The target is a protein tyrosine phosphatase: MMTKVLFVCMGNICRSPSAEGVFRHLVNDAGLGDVVRIDSAGTHAYHIGEAPDARALAAARKRGYDITHCEARQVTAEDFRDFDLILAMDWDNLSAMQQQCPKAYQHKLMLLMRFANEFEEATVPDPYYGGPEGFGKVLDYIEDACQGVLELVRKRATQYQAA

The starting nanobody, numbered sequentially like the target: EVQLVESGGGLVQPGGSLTLSCAASGSTSGILAMAWYRQAPGKKRELVAGIFSNGFAEYMDSVKGRFTISRDNAKNSVYLQMNSLRAEDTAVYYCAAYKRPVSPRSQGRVYWGQGTLVTVSS

Predicted complex (target, then binder):
Amino acid sequence: MMTKVLFVCMGNICRSPSAEGVFRHLVNDAGLGDVVRIDSAGTHAYHIGEAPDARALAAARKRGYDITHCEARQVTAEDFRDFDLILAMDWDNLSAMQQQCPKAYQHKLMLLMRFANEFEEATVPDPYYGGPEGFGKVLDYIEDACQGVLELVRKRATQYQAA
Amino acid sequence: EVQLVESGGGLVQPGGSLTLSCAASGSTSGILAMAWYRQAPGKKRELVAGIFSNGFAEYMDSVKGRFTISRDNAKNSVYLQMNSLRAEDTAVYYCAAYKRPVSPRSQGRVYWGQGTLVTVSS
């Protein structure tokens, strides 16, 4: 059984492609690449078609994550149906998704940082208008939370195989 | 500035109930969400529940079905109804309000109350 995970921020050029890259690395490193599908999207159309922000690309590359293949897109109605977990970076992202998500699928919407173990913050800050330190901090938060998401996905894969 | 004042904490037996209240005052326009966090001694602060102005709420897994967050937009107040309380629910509970960023060049800001103690013990 495939578990499908979607990461969502505002523009899909900073936080959510970084989360996609980190999580893909963790999933592949855990040997779960065949049972997990990963994507990212934005709540707004401002950056559709763009590659990730160059600062996000640079920060990810320094840590060994590849996000060069990500292309910004907007969340669609099909995403709410097709993904199992839809993980917002902040309250604004969650609110925007909730307003367009059919009631039947709203249980899929969660803040990414609920999966964090080390950081207490409920959200990943938007680094777009900050200095380069913000992109490293974003990755710190994302790495912590994505470990928690990995554990959830690993448990589902184990339970499916045992059934 | 937003000021948050919590009330309703206290001592309660396991299985009991409490209602926490939080009132926001000051410059409250732009508050997108209000939330309850808790921090037990020696543990990290955790988000218990959050609620948007349209009533959409989300909860941590361990409190689903026992706790209900609600909001009175006219009073700028948020409430946490806590039922079936357990010893592990003992913590200082903090009200929080998330204010939407003023511009794309700024971050949203989180405002915190001073906290109210909930003790669950027999």
């Amino acid at each position: 059984m495939m578990t499908k995970v979607l990461f969502v921020c505002m523009g899909n050029i900073c936080r959510s492609p970084s989360a996609e890259g980190v999580f893909r690395h963790l999933v592949n490193d855990a040997g779960l690449g065949d049972v997990v599908r990963i994507d990212s999207a934005g709540t707004h159309a401002y950056h559709i078609g763009e590659a990730p922000d160059a600062r996000a690309l640079a920060a990810a590359r320094k840590r060994g994550y590849d996000i060069t293949h990500c292309e910004a897109r907007q969340v669609t109605a099909e995403d709410f149906r097709d993904f199992d977990l839809i993980l917002a970076m902040d309250w604004d992202n969650l609110s925007a998704m909730q307003q367009q998500c059919p009631k039947a699928y709203q249980h899929k919407l969660m803040l990414l940082m609920r999966f964090a173990n080390e950081f207490e913050e409920a959200t990943v800050p938007d680094p777009y208008y900050g200095g380069p330190e913000g992109f490293g901090k974003v990755l710190d938060y994302i790495e912590d939370a994505c470990q928690g998401v990995l554990e959830l996905v690993r448990k589902r894969a184990t339970q499916y195989q045992a059934a | 500035e937003v000021q948050l004042v919590e009330s309703g904490g206290g001592l309660v037996q396991p299985g009991g109930s409490l209602t926490l209240s939080c009132a926001a005052s000051g410059s409250t326009s732009g508050i997108l969400a209000m939330a309850w966090y808790r921090q037990a001694p020696g543990k990290k602060r955790e988000l218990v529940a959050g609620i948007f102005s349209n009533g959409f709420a989300e909860y941590m897994d361990s409190v689903k079905g026992r706790f209900t967050i609600s909001r009175d937009n006219a009073k700028n107040s948020v409430y946490l109804q806590m039922n079936s309380l357990r010893a592990e629910d003992t913590a200082v509970y903090y009200c929080a309000a998330y204010k939407r960023p003023v511009s794309p060049r700024s971050q949203g800001r989180v405002y915190w109350g001073q906290g109210t103690l909930v003790t669950v013990s027999s």

All structures and outcomes below are computed predictions, and none has been tested experimentally.

## Variant 1: F52→Y

F52, in the nanobody's CDR2, lay against target W91, L94 and S95. F52→Y yielded a binder predicted to grip far less firmly than the starting design, which remained the reference. The variant had no reliable pose. Tyrosine adds only a hydroxyl, so this helical patch may tolerate little extra length or polarity.

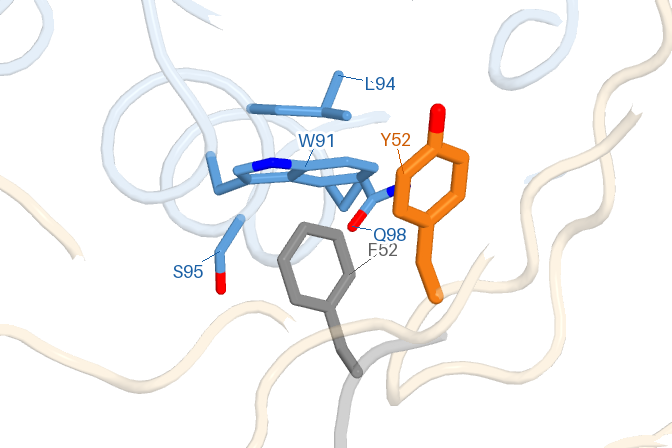
F52→Y beside target W91, L94, S95 and Q98, with the old side chain gray, the new one orange and target residues blue. Each close-up shows one of several predicted models, with close polar atoms joined by dashes; some don't hold up in repeat predictions, and the text doesn't count them.

## Variant 2: F56→L

F56→L replaced a CDR2 ring that rested on target Q98 and Q106. The variant was predicted to be a much weaker binder than the reference and was dropped. Its placement was uncertain, but a flat ring probably covers those glutamines better than a shorter, branched side chain can.

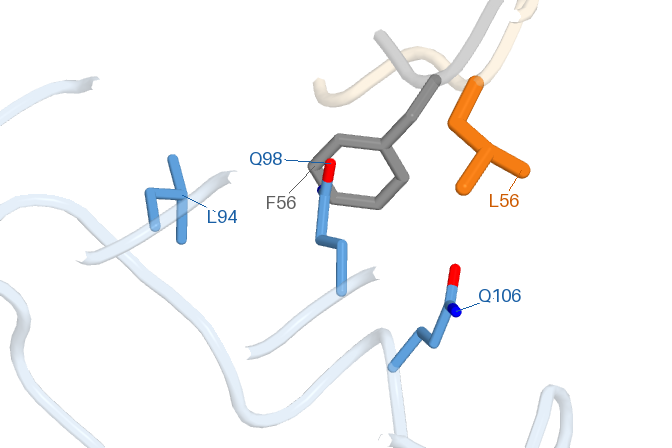
F56→L with target L94, Q98 and Q106.

## Variant 3: Y59→D

Y59 in CDR2 only grazed target R114. When Y59→D was modeled, the complex was strongly destabilized, and the reference stood. A carboxylate near an arginine might suggest a salt bridge, but no dependable pose emerged to support one. The tyrosine's marginal contact did not explain so large a loss.

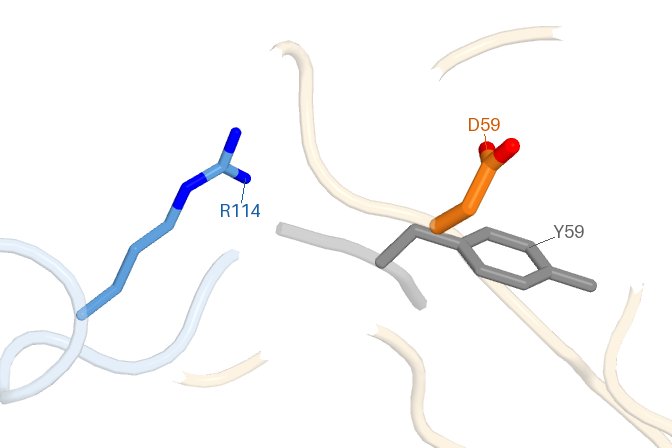
Y59→D near target R114.

## Variant 4: F52→Q

F52→Q put a flexible amide in place of the ring that met target W91, L94 and S95. The predicted grip was far looser than the reference's, so phenylalanine stayed. No new contacts could be assigned with confidence. Glutamine and tyrosine both bring a polar group, which may be costly to bury beside a tryptophan and a leucine.

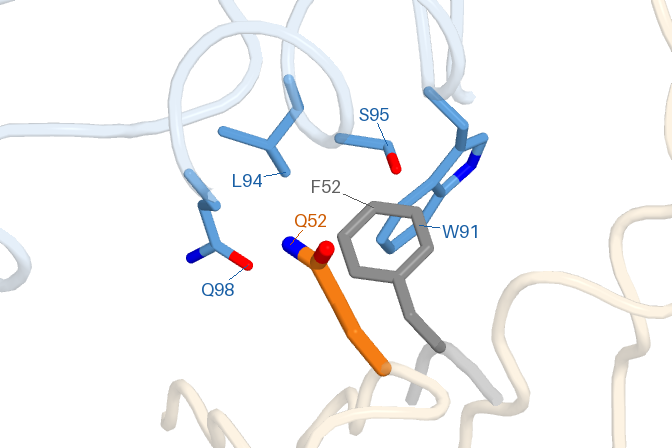
F52→Q with target W91, L94, S95 and Q98.

## Variant 5: E58→W

E58 in CDR2 formed a salt bridge with target R114. Built from the reference, the E58→W variant was computed to be the weaker binder and was set aside. It lacked a well-defined pose. The indole may have been too bulky, although this mutation alone could not separate added size from lost charge.

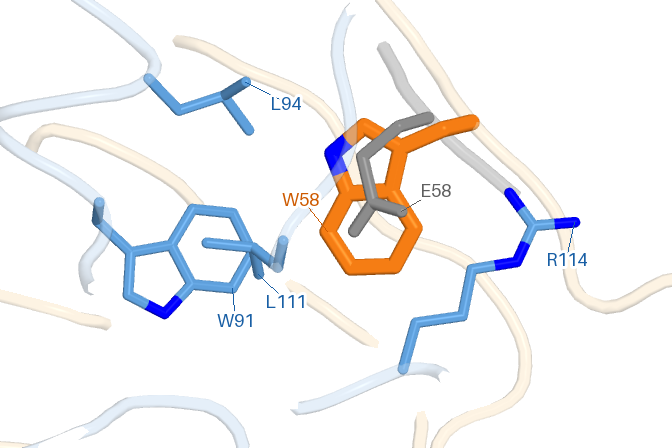
E58→W with target W91, L94, L111 and R114.

## Variant 6: Y59→I

Y59→I exchanged the tyrosine at the edge of target R114 for a branched hydrocarbon. The modeled complex was much less stable than the reference, and the mutation was discarded. The binding geometry was unresolved, but hydrophobicity alone apparently could not replace what tyrosine supplied.

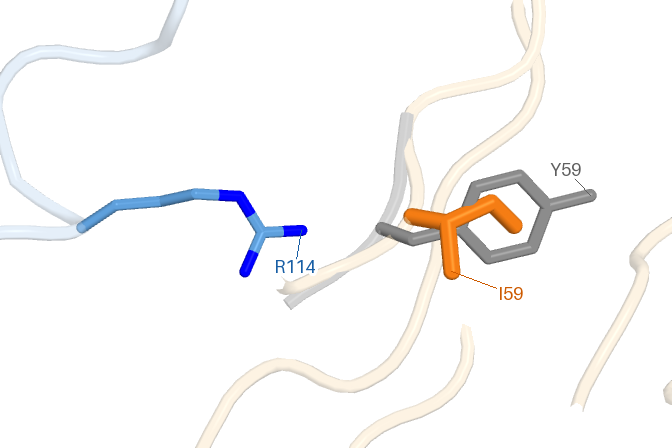
Y59→I near target R114, with the variant laid onto the reference pose.

## Variant 7: Y98→V

In CDR3, Y98 leaned on target W91 and hydrogen-bonded to target D92. Y98→V gave a binder expected to hold far less firmly, leaving the reference unchanged. It could not be placed reliably. Valine is short and has no hydroxyl, so it probably gave up both interactions at once.

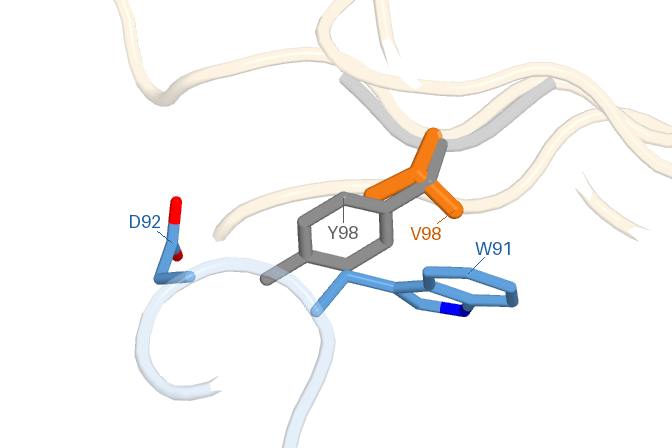
Y98→V with target W91 and D92, superimposed on the reference pose.

## Variant 8: Y98→K

Y98→K put a cation where the tyrosine had engaged target W91 and D92. This variant was predicted to bind much more weakly than the reference and was not kept. Its contacts were uncertain. Lysine could in principle pair with the aspartate, but its flexible chain is probably a poor substitute for a ring against tryptophan.

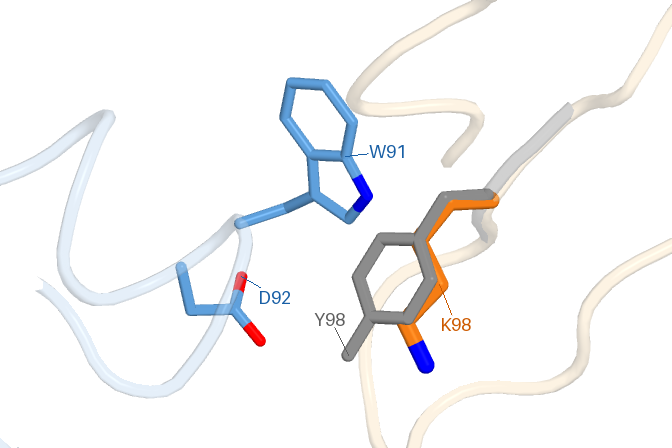
Y98→K with target W91 and D92, overlaid on the reference pose.

## Variant 9: N54→S

N54 in CDR2 made a hydrogen bond to target Q98. When N54→S was modeled, the complex was destabilized, so the reference kept its asparagine. No trustworthy pose resulted. Serine can also form hydrogen bonds, but it may be too short to reach the same partner.

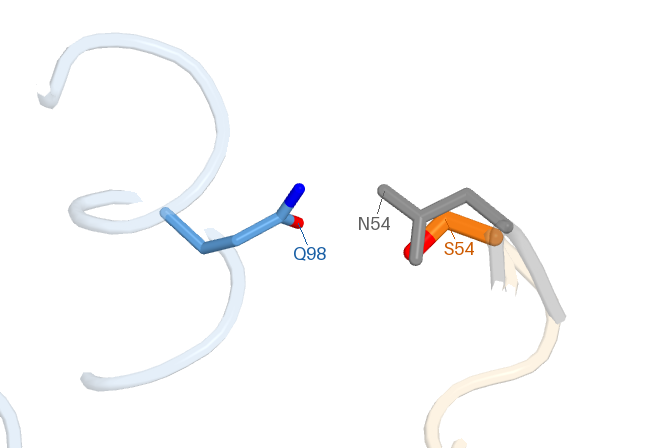
N54→S near target Q98.

## Variant 10: Y59→N

Y59→N placed a neutral amide where tyrosine had brushed target R114. The resulting binder had a far weaker predicted grip than the reference and was dropped. Its position on the target was unclear. With acidic, aliphatic and neutral polar replacements all costly, Y59 may support the nanobody's own structure around CDR2, something its target contacts would not reveal.

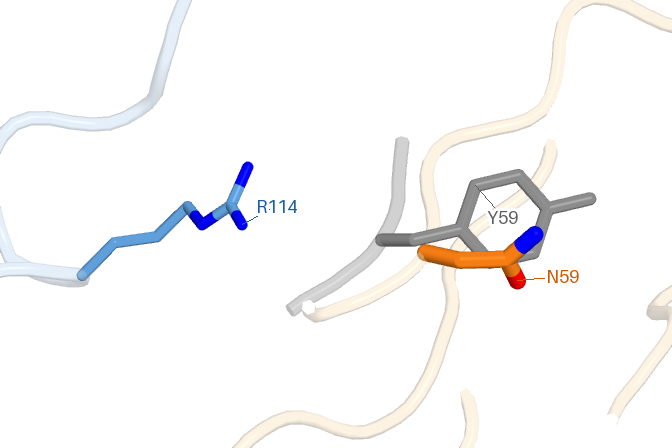
Y59→N near target R114.

## Variant 11: E58→L

E58→L replaced the glutamate paired with target R114 by a medium-sized hydrophobic residue. The variant was predicted to be the stronger binder and became the reference. L58 settled against target W91, while framework L47 lost both its packing and its backbone hydrogen bond with target R114.

The original salt bridge was therefore dispensable. An exposed ion pair often contributes little because water competes for both charges, and nonpolar contact with the tryptophan may have been worth more. This also made bulk the likelier problem with E58→W.

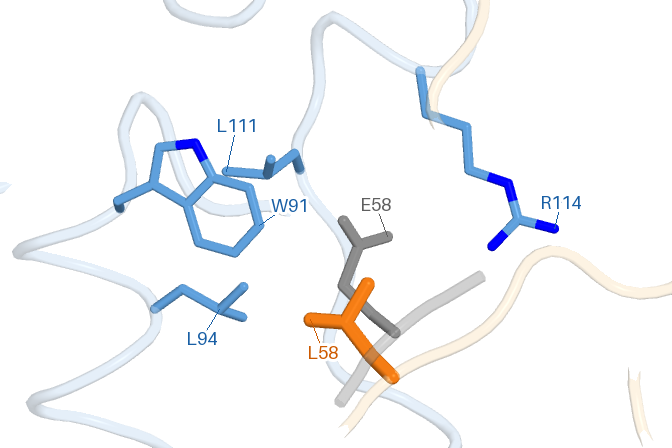
E58→L with target W91, L94, L111 and R114.

## Variant 12: R100→Y

R100 in CDR3 had formed a salt bridge with target D92 at the start, but in the new reference it made only glancing contact. Modeling R100→Y greatly destabilized the complex, and arginine was retained. There was no convincing pose to inspect. Positive charge near the aspartate may still have mattered, or arginine may have helped shape the loop; the faint contact alone did not account for the result.

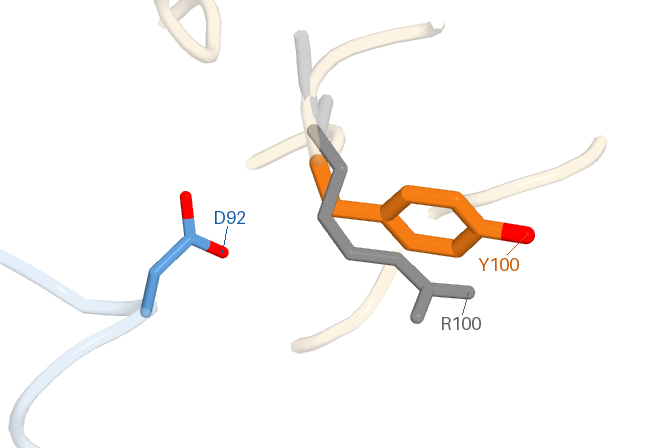
R100→Y near target D92.

## Variant 13: F52→L

F52→L trimmed the side chain facing target W91, L94 and S95 while keeping it nonpolar. It yielded a binder predicted to grip far more firmly, and the reference now carried E58→L + F52→L.

L52 touched target W91 and S95, while binder F56 picked up target L94. Framework R45 gained packing against target E120, although binder Y98 and Q107 lost packing against target D92 and D126, respectively. A smaller hydrophobic residue probably let CDR2 seat better, which fits the poor showing of both the larger tyrosine and the polar glutamine. This gain was seen only with L58 already present.

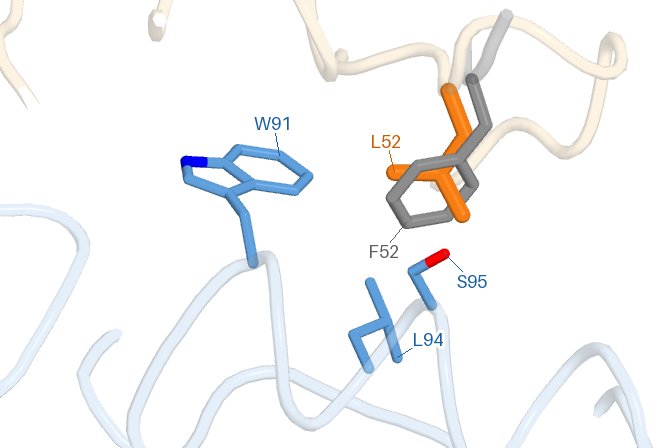
F52→L with target W91, L94 and S95.

## Variant 14: R105→Y

R105 in CDR3 rested against target Y129. Built from the double mutant, the R105→Y variant was predicted to be neither appreciably stronger nor weaker, and the reference stayed. Y105 kept the contact with Y129, reached target M10 and Y128, and hydrogen-bonded to target H47. The broader footprint brought no clear benefit, perhaps because the cost of stripping water from those groups offset the new interactions.

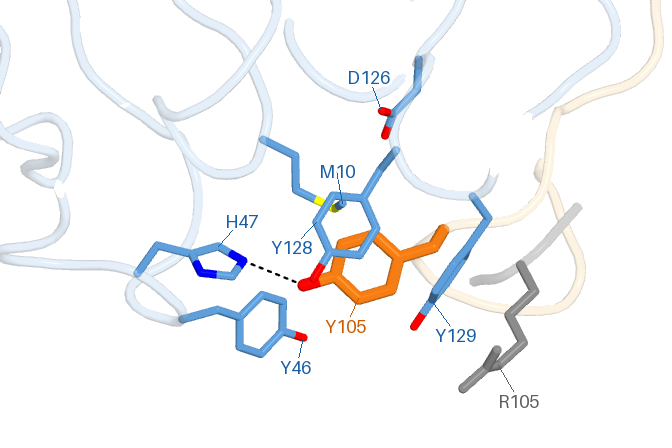
R105→Y with target M10, Y46, H47, D126, Y128 and Y129.

## Variant 15: Y98→F

Y98→F removed the hydroxyl that bonded to target D92 and preserved the ring that met target W91. The modeled complex was destabilized relative to the reference, so tyrosine stayed.

F98 still touched W91 and also reached target A122, but the hydrogen bond was gone. Binder L52 gained target Q98, whereas binder L32 lost target D92 and S95, and binder F56 lost target L94. The hydroxyl probably helps align the nanobody on this helix. The loss was milder than with valine or lysine, suggesting that the ring also contributes, although those variants came from an earlier reference.

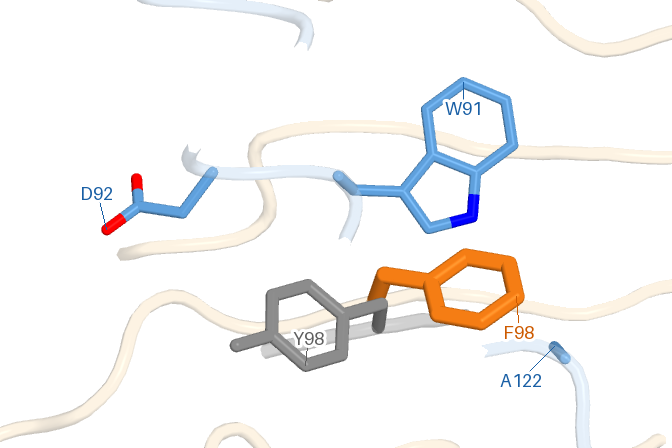
Y98→F with target W91, D92 and A122.

## Variant 16: V110→E

V110 in CDR3 had no persistent contact with the target. V110→E yielded a binder expected to grip more firmly than the reference, and it was carried forward. E110 itself only skimmed target W91, but binder Y37, Y98 and Q107 gained packing against target A122, D92 and D126, respectively. The effect was probably indirect, perhaps a shift in how CDR3 sat, since the glutamate's own contact explained little.

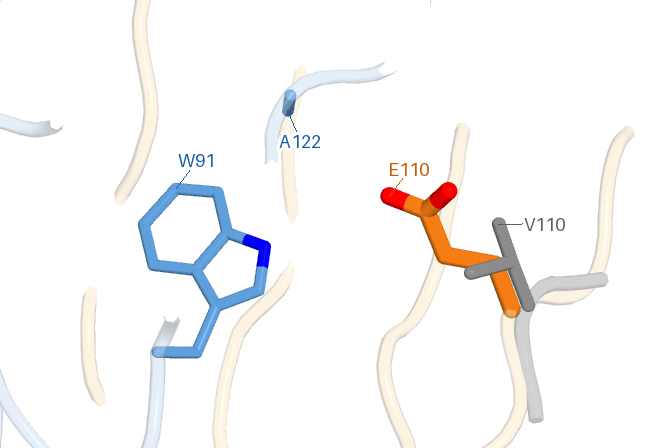
V110→E with target W91 and A122.

## The resulting design

The best design carried F52→L + E58→L + V110→E and was predicted to bind far better than the starting nanobody, with a confidently modeled interface.

Its sequence: EVQLVESGGGLVQPGGSLTLSCAASGSTSGILAMAWYRQAPGKKRELVAGILSNGFALYMDSVKGRFTISRDNAKNSVYLQMNSLRAEDTAVYYCAAYKRPVSPRSQGREYWGQGTLVTVSS

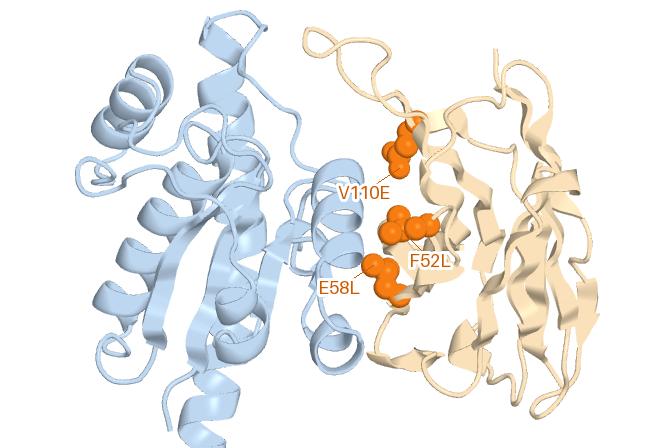
The whole complex, with the target pale blue, the binder pale orange and the side chains changed from the start shown as orange spheres.

## What this target wants

The predictions favor a binder that covers the target's helical surface from W91 to Q98. In the final complex, binder L32, A33 and Y98 gathered around target W91, and Y98 appeared to need both its ring and its hydroxyl, which bonded to target D92. In CDR2, the preference is for a compact hydrophobic residue at 52, an amide at 54 that reaches target Q98, and an aromatic ring at 56. Leucine is favored at 58, although its contact with W91 was no longer evident in the final model.

The target's loops supplied further contacts. Framework Y37 met target A122, K44 and R45 engaged target E120, and D61 formed a salt bridge with target R114. From CDR3, Q107 bonded to the backbone of target D126, and R105 lay on target Y129. Of these binder positions only 105 was varied, and tyrosine served about as well as arginine.

The predictions also favor Y59, R100 and E110 in the binder, despite their scant direct contact. They argue against polar or larger residues at 52, tryptophan at 58, and shortening the side chains at 54, 56 or 98. They also caution against treating a lightly contacting residue as free to change, or assuming that extra contacts will improve a design.